# Minibinder mutations against SixA

The target was phosphohistidine phosphatase SixA from Gammaproteobacteria.

Target sequence: MSLYRLFLMRHGEAGWAKDDFSRPLTGSGRRQIKISGNWMAEKSYIPSLTLCSSSARTRETQSILRRILTVASDHQAITMDSLYDSTRESIRDALVSKSSSSDILLIGHNPGLDDFVSWMCGVDSSSVDVLFNFNTGSVCVLQYALENNAITFGSGHILDSLHP

Starting binder: SAKARQRLENAVTLLIIGPSNTLQDMMKERRRRREAGEEAGEEADAEAARLRRELKALKALLPGLTAEELEPQREEMKPLFRRVRRARAAQQ

Modelled complex:
């Protein structure tokens, strides 16, 4: 049984653009990411693999983090369209597809991130009062194990979190 | 079993973290309003601070609890959720 560590992060606060996909980070959003990135560096939460939604705001979030975090030379960053407008299922599927990596950073969107964390903790997200409540820039650090090459309901453990 | 106990602790931990994040957002908004010269409710601020302390203390206790002690925590969280909702509504 292999133990995996996952850093789930919501992009920084985003501003206006003609379409949602192109919305850039605000100044406040960039500050949020610096706070979260410095926290991750201080805690030694350093990814070996980064999975990033393809939107402008998530890609900019990754760019700022990469200037703060010192990653290993074999670190890979993958932009995934399936993480834009992500669901709990698309997040789970992305993680299973990369099951050879342990310290994964996933930069995504709500409500998919909240839904995924609730599901990982064994809580039905239809109970609206029981959500992690990712703000822009929030980080949730999870540990989980694969059972029969699958991530199952309630298989996660929250190790740490930051709400910037 | 150890796995069952861990799942229960994970669920209760989430029940604590979510409201704590909500309260933190409320306190940030209160600071913004105060810095902008807007009205801020003194009693609502005090309740939010009390709630955050209560949730922090509960979270610190969870690793030391048995499964039998963890089971009732889910029900005991309901009054705290109601207090957080009331505090948020009073701010808005």
């Amino acid at each position: 049984m292999s133990l995996y560590r996952l850093f789930l992060m919501r992009h920084g606060e985003a501003g206006w653009a003609k379409d949602d996909f192109s919305r850039p980070l605000t100044g406040s959003g960039r500050r949020q990411i610096k706070i979260s990135g410095n926290w991750m560096a201080e805690k030694s939460y350093i990814p070996s693999l980064t999975l990033c939604s393809s939107s402008a705001r998530t890609r900019e979030t990754q760019s700022i983090l990469r200037r703060i975090l010192t990653v290993a030379s074999d670190h890979q960053a993958i932009t995934m369209d399936s993480l834009y407008d992500s669901t709990r299922e698309s997040i789970r599927d992305a993680l299973v597809s990369k099951s050879s990596s342990s310290d994964i950073l996933l930069i995504g969107h709500n409500p998919g991130l909240d839904d995924f964390v609730s599901w990982m903790c064994g809580v039905d997200s239809s109970s609206v009062d029981v959500l992690f409540n990712f703000n822009t820039g929030s980080v949730c650090v999870l540990q989980y194990a694969l059972e029969n090459n699958a991530i199952t309901f309630g298989s996660g453990h929250i190790l740490d979190s930051l709400h910037p | 079993s150890a796995k069952a106990r861990q799942r229960l602790e994970n669920a209760v931990t989430l029940l604590i973290i979510g409201p704590s994040n909500t309260l933190q957002d409320m306190m940030k908004e209160r600071r913004r309003r105060r810095e902008a010269g807007e009205e801020a409710g003194e009693e609502a601020d005090a309740e939010a601070a009390r709630l955050r302390r209560e949730l922090k203390a509960l979270k610190a206790l969870l690793p030391g609890l048995t499964a039998e002690e963890l089971e009732p925590q889910r029900e005991e969280m309901k009054p705290l959720f109601r207090r957080v909702r009331r505090a948020r509504a009073a701010q808005q």

All structures and outcomes here come from prediction, and no affinity was measured.

## A67R

A67R, in the binder's third helix, was predicted to bind worse than the starting design. Neither alanine nor arginine made lasting contact with SixA. Binder N10 gained a hydrogen bond to the backbone of target C121 and binder L14 lost touch with target S118, but these distant changes did not clearly explain the result.

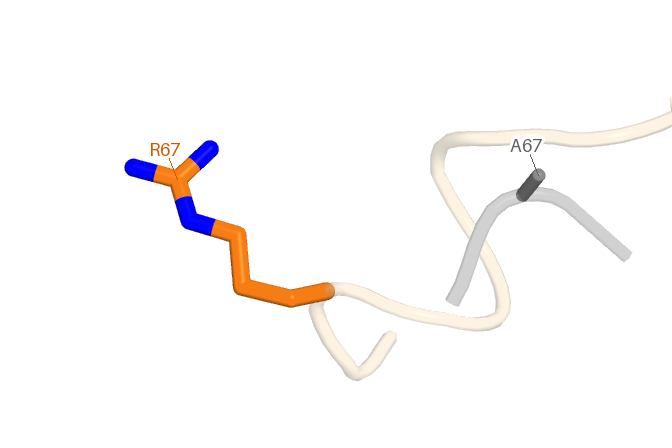
A67R, with the old binder overlaid on the new pose, the old side chain gray, the new one orange and no target residue (blue in these close-ups) near enough to show. Only one of the repeated predictions is pictured each time, with dashes for its possible hydrogen bonds; a bond that most other predictions lack is treated as absent in the text.

## L51K

Computed binding fell sharply with L51K, in helix 2, and the mutant could not be placed reliably on the target. The leucine had been outside the interface, so a charged lysine may have disturbed the binder's own hydrophobic packing.

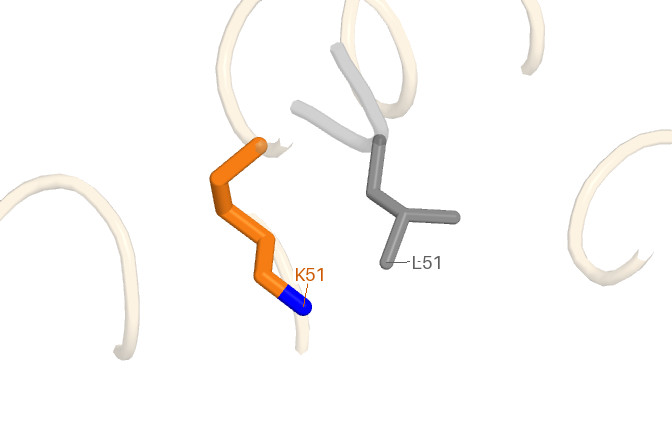
L51K, with no target residue near enough to show.

## F81L

F81L, in helix 3, came out ahead in the prediction and became the best design so far. The phenylalanine had rested against target D129, whereas leucine stayed clear. Binder R85 also lost its salt bridge to D129, and binder L14 its contact with target S118. In return, binder R7 and N10 gained hydrogen bonds to the target backbone at F153 and C121, respectively. The smaller side chain may have let helix 1 settle more favorably.

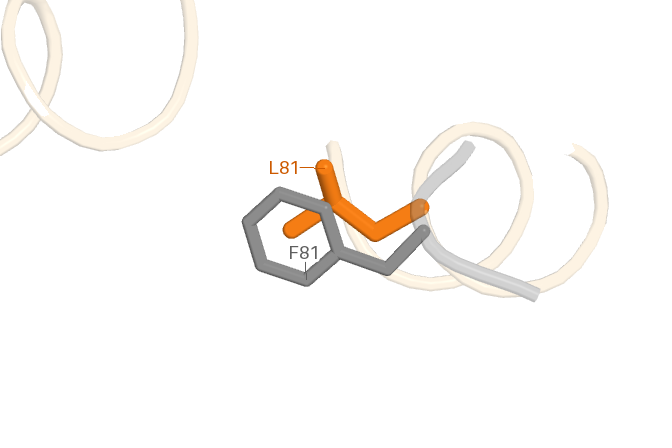
F81L, with the old binder overlaid on the new pose and no target residue in range.

## M77L

M77L was predicted to be tolerated, with no clear benefit, and was not kept. This helix 3 position lay away from the target with either hydrophobic side chain, although the backbone of binder N21 gained a hydrogen bond to target H163.

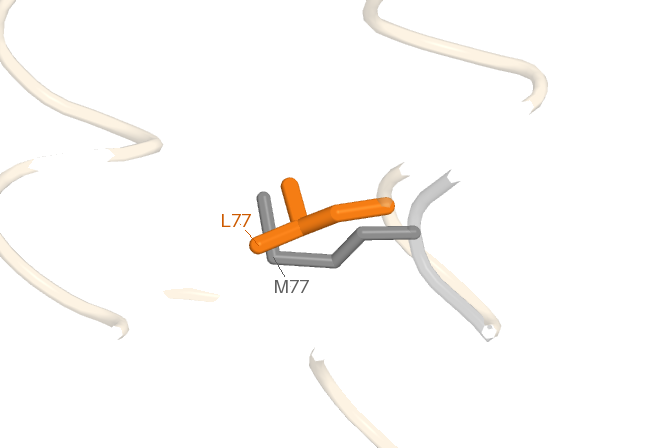
M77L, with no target residue close enough to draw.

## N10G

Computed binding stayed about level with N10G, in helix 1, and the asparagine was retained. It had hydrogen-bonded to the backbone of target C121 and G156 and lain against C121 and H157, both of which glycine only grazed. New contacts nearby may have compensated, including a hydrogen bond from binder Q6 to target H157 and packing of binder L14 against target S118.

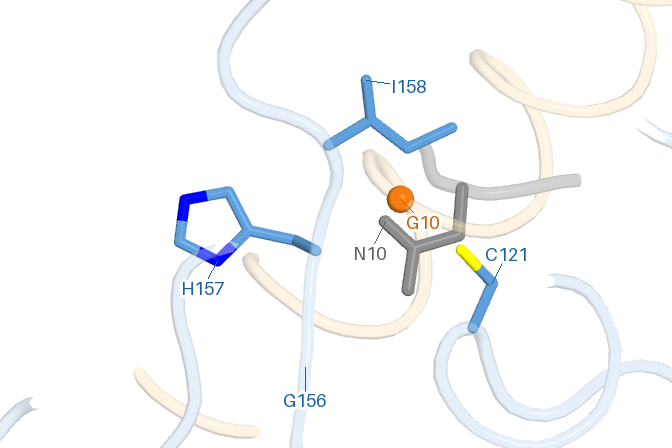
N10G beside target C121, G156, H157 and I158.

## A11I

A11I, also in helix 1, came out roughly even in the prediction and was not adopted. Isoleucine turned alanine's glancing contact with target V123 into proper hydrophobic packing, and binder T13 reached target I158. The added contacts brought no clear advantage.

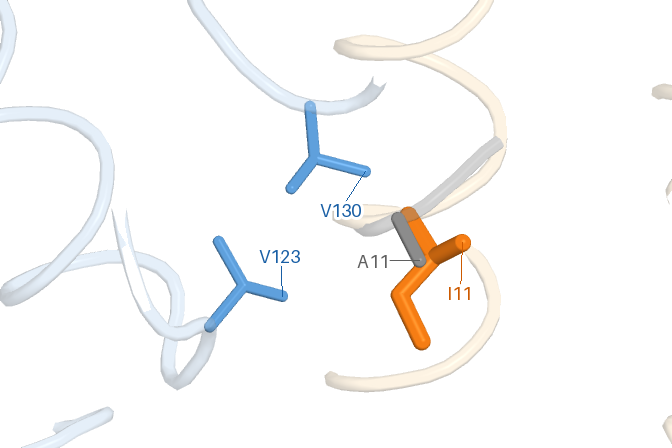
A11I beside target V123 and V130.

## R5Y

R5Y was a predicted gain and joined F81L in the best design so far. Neither side chain at this helix 1 position engaged the target. Farther along the helix, binder T22 and the backbone of G18 formed hydrogen bonds to target N133, and the backbone of N21 formed one to target H163. Tyrosine probably helped indirectly, perhaps by changing how the helix sat.

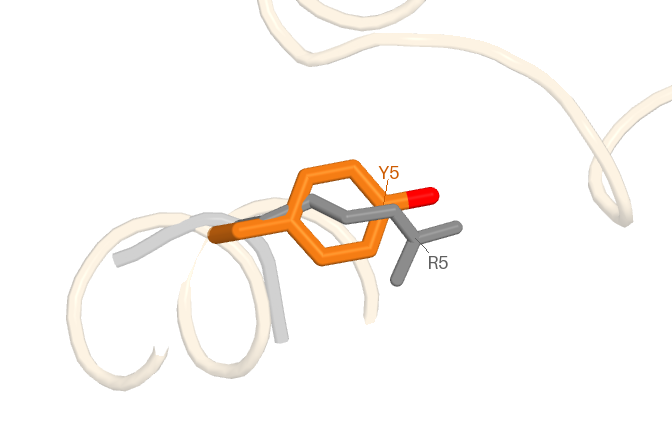
R5Y, with no target residue in range.

## L61A

L61A, in helix 2, left computed binding essentially unchanged and was not carried forward. Neither residue reached the target, and shortening the side chain left the interface contacts as they were.

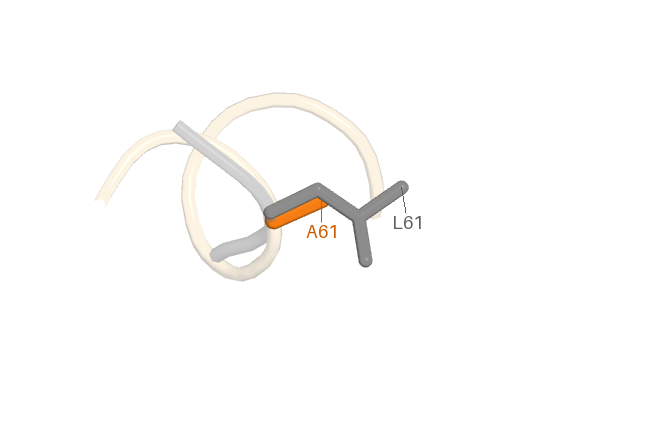
L61A, with no target residue near enough to show.

## E9F

E9F was predicted to be strongly damaging. Neither glutamate nor phenylalanine held a contact with SixA, yet helix 1 lost polar links on both sides of the mutation: the salt bridge from binder K3 to target E147, and the hydrogen bonds from binder R7 to the target F153 backbone and from the binder G18 backbone to target N133. Replacing a charge with a bulky ring may have unsettled the helix.

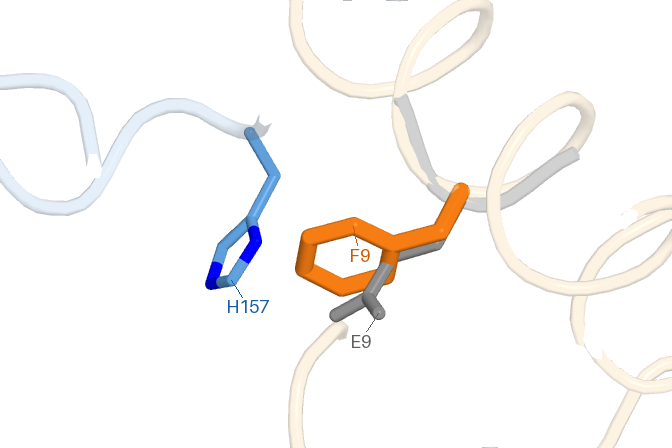
E9F near target H157.

## R7S

The helix 1 mutant R7S was predicted to bind far worse. Arginine had lain against target F153 and hydrogen-bonded to its backbone. Serine was probably too short to do either, and the prediction left the binder's position uncertain.

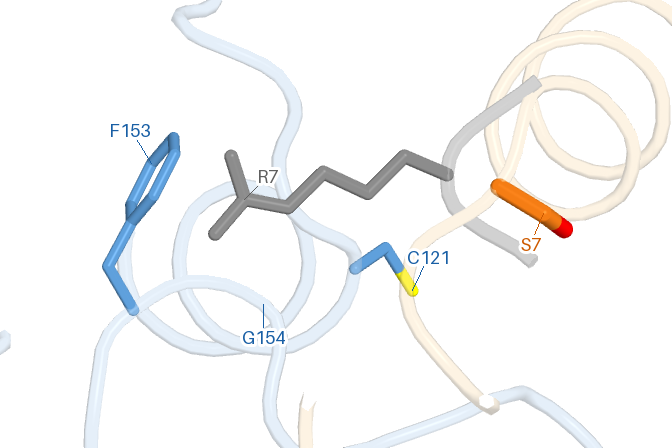
R7S with target C121, F153 and G154.

## A11F

Computed binding went up with A11F, which was added to F81L and R5Y in the best design so far. Where alanine had only brushed target V123, the ring settled against target V130. Helix 3 also engaged: binder L81 met target D129, and binder R88 formed a salt bridge with target D114 and leaned on N133. Binder L15 lost contact with target D129, and binder Q24 lost its hydrogen bond to the target H163 backbone.

Isoleucine had made little difference here, although before R5Y was present. Reaching V130 may therefore have mattered more than simply adding hydrophobic bulk.

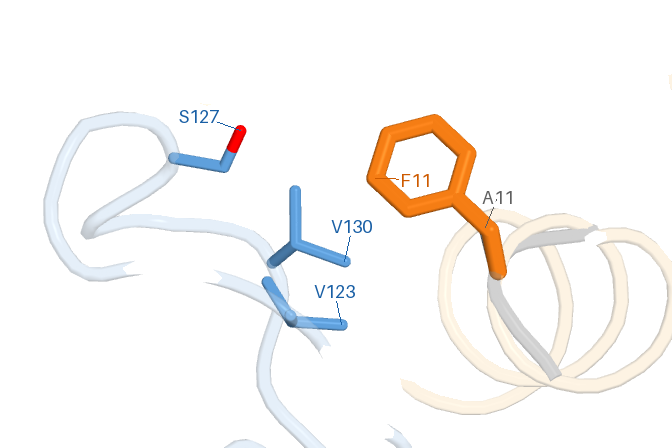
A11F beside target V123, S127 and V130.

## L61I

L61I came out behind in the prediction, although this helix 2 position remained outside the interface. Binder Q24 recovered its bond to the target H163 backbone, but binder L81 and R88 lost their contacts with target D129, D114 and N133. Since alanine had been tolerated in an earlier design, the cause may have been isoleucine's branching near the backbone, which can strain helix packing.

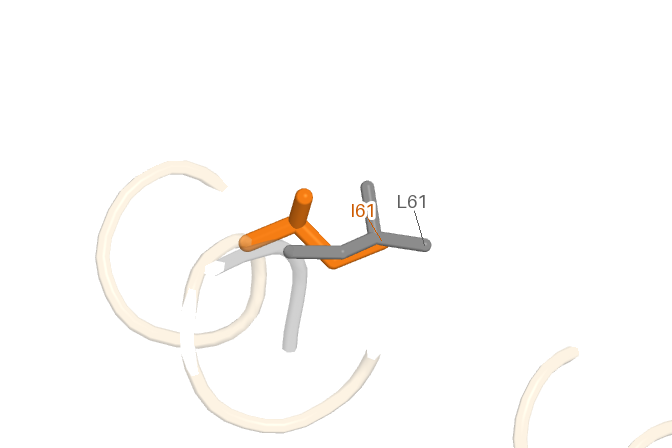
L61I, with the old binder overlaid on the new pose and no target residue in range.

## D25M

D25M, in helix 1, was a large predicted loss. The aspartate had nestled against target N135 and H163 and hydrogen-bonded to both. Methionine offered no comparable polar group, a likely reason why no dependable binding position emerged.

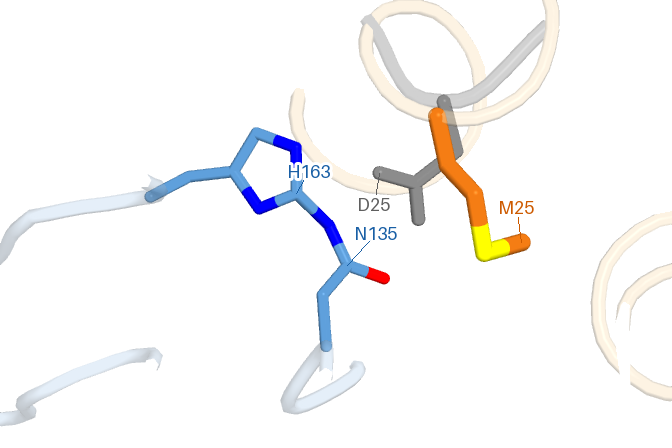
D25M beside target N135 and H163.

## D25T

D25T also fell far behind in the prediction, again without a reliable placement. Threonine can form hydrogen bonds, but it is uncharged and has less reach than aspartate. Together, the two mutants suggested that target N135 and H163 favored the carboxylate's particular geometry or charge.

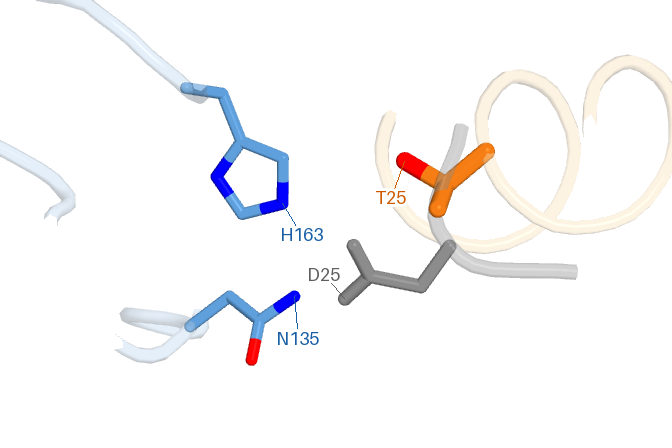
D25T, overlaid on the earlier design's pose, with target N135 and H163.

## Q6L

With Q6L, in helix 1, computed binding dropped steeply. Glutamine had rested on target H157, while leucine found no stable partner and the binder shifted on the target. Binder L81 lost target D129, and binder R88 lost its salt bridge to target D114. The polar glutamine, which had hydrogen-bonded to H157 in some earlier designs, may have helped fix the binder's orientation.

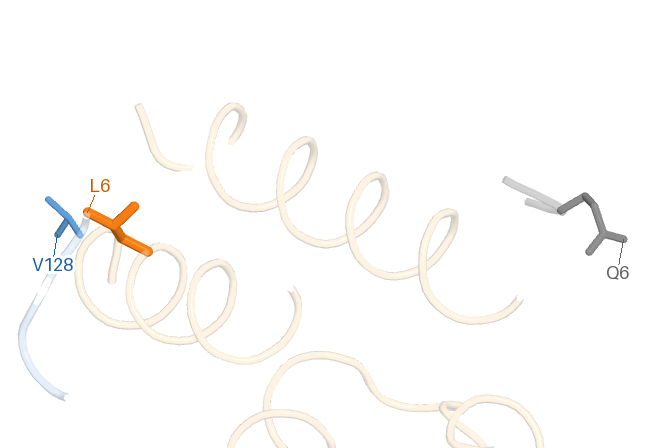
Q6L, with the old binder overlaid on the new pose and target V128 shown.

## G18A

G18A was predicted to be severely damaging, and the mutant's position on SixA became uncertain. The glycine backbone in helix 1 had hydrogen-bonded to target N133. Alanine usually suits a helix better, but so close to the target loop there was probably no room even for a methyl group.

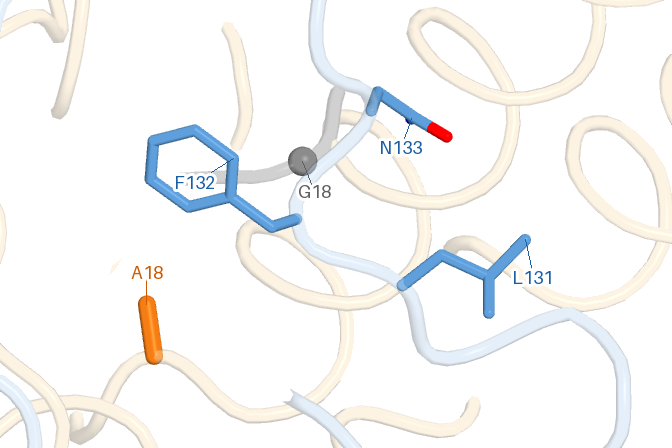
G18A, overlaid on the earlier design's pose, with target L131, F132 and N133.

## V84H

The helix 3 mutant V84H was predicted to bind much worse. Valine had skimmed target N133, and histidine kept no contact. Binder T13 reached target I158, but binder L15, G18 and D25 lost, respectively, packing against target V130, the hydrogen bond to N133 and packing against N135. The larger, polar ring may have disturbed neighboring helix 1.

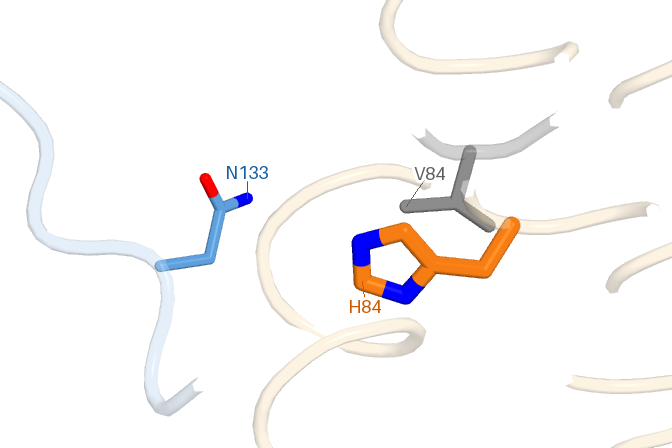
V84H near target N133.

## L81Q

L81Q produced a large predicted loss. Leucine had sat against target D129, whereas glutamine made only faint contact with D129 and V130. Binder R7 gained contact with target G122, but binder L15 came away from target V130 and the salt bridge from binder R88 to target D114 broke. Taken with F81L, this suggested a preference for a medium-sized hydrophobic side chain, despite the nearby aspartate.

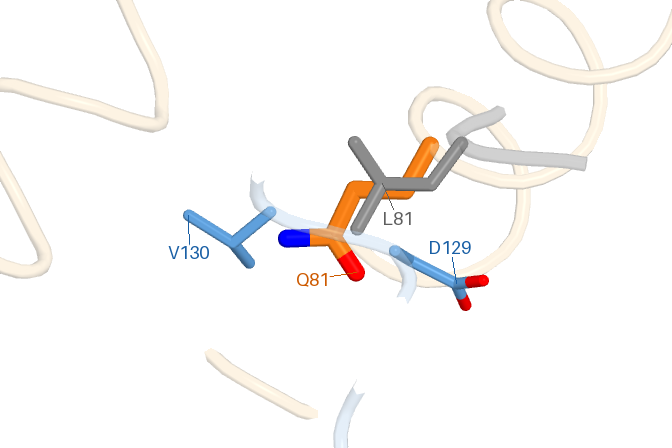
L81Q beside target D129 and V130.

## Overall best design

The best design carried R5Y+A11F+F81L. It was predicted to bind far better than the starting binder, and its modelled interface was confident.

Final binder: SAKAYQRLENFVTLLIIGPSNTLQDMMKERRRRREAGEEAGEEADAEAARLRRELKALKALLPGLTAEELEPQREEMKPLLRRVRRARAAQQ

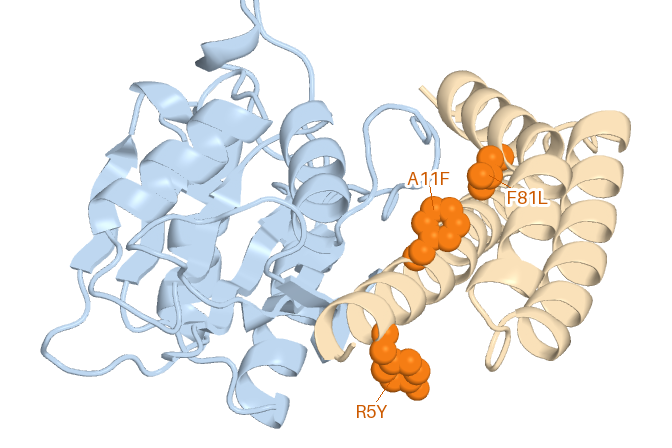
The final complex, with the target pale blue, the binder pale orange and the side chains that differ from the start as orange spheres.

## What the predictions favored on SixA

Helix 1 carried most of the modelled interface. Binder F11, L14, L15 and I17 covered a hydrophobic patch formed by target C121, V130, F132 and I158, with an aromatic ring favored at position 11. Beside these, the predictions favored glycine at binder position 18, close to target N133, and aspartate at 25, bonded to target N135 and H163. Binder N21, T22 and K28 added hydrogen bonds along the same end of the site, though they were never mutated. At the other end, binder Q6 and R7 were worth keeping, while N10 could be replaced despite its hydrogen bonds.

On helix 3, the predictions favored leucine at 81 and valine over histidine at 84. Binder R85 and R88, also unmutated, formed salt bridges with target D129 and D114, although R88 lay near the like charge of target R10.

The changes to avoid were added bulk at binder position 18, loss of the carboxylate at 25, a short side chain at 7, leucine at 6 and polar replacements at 81 or 84. Positions without target contacts mattered too: tyrosine at 5 improved computed binding, while E9F, L51K, L61I and A67R lowered it.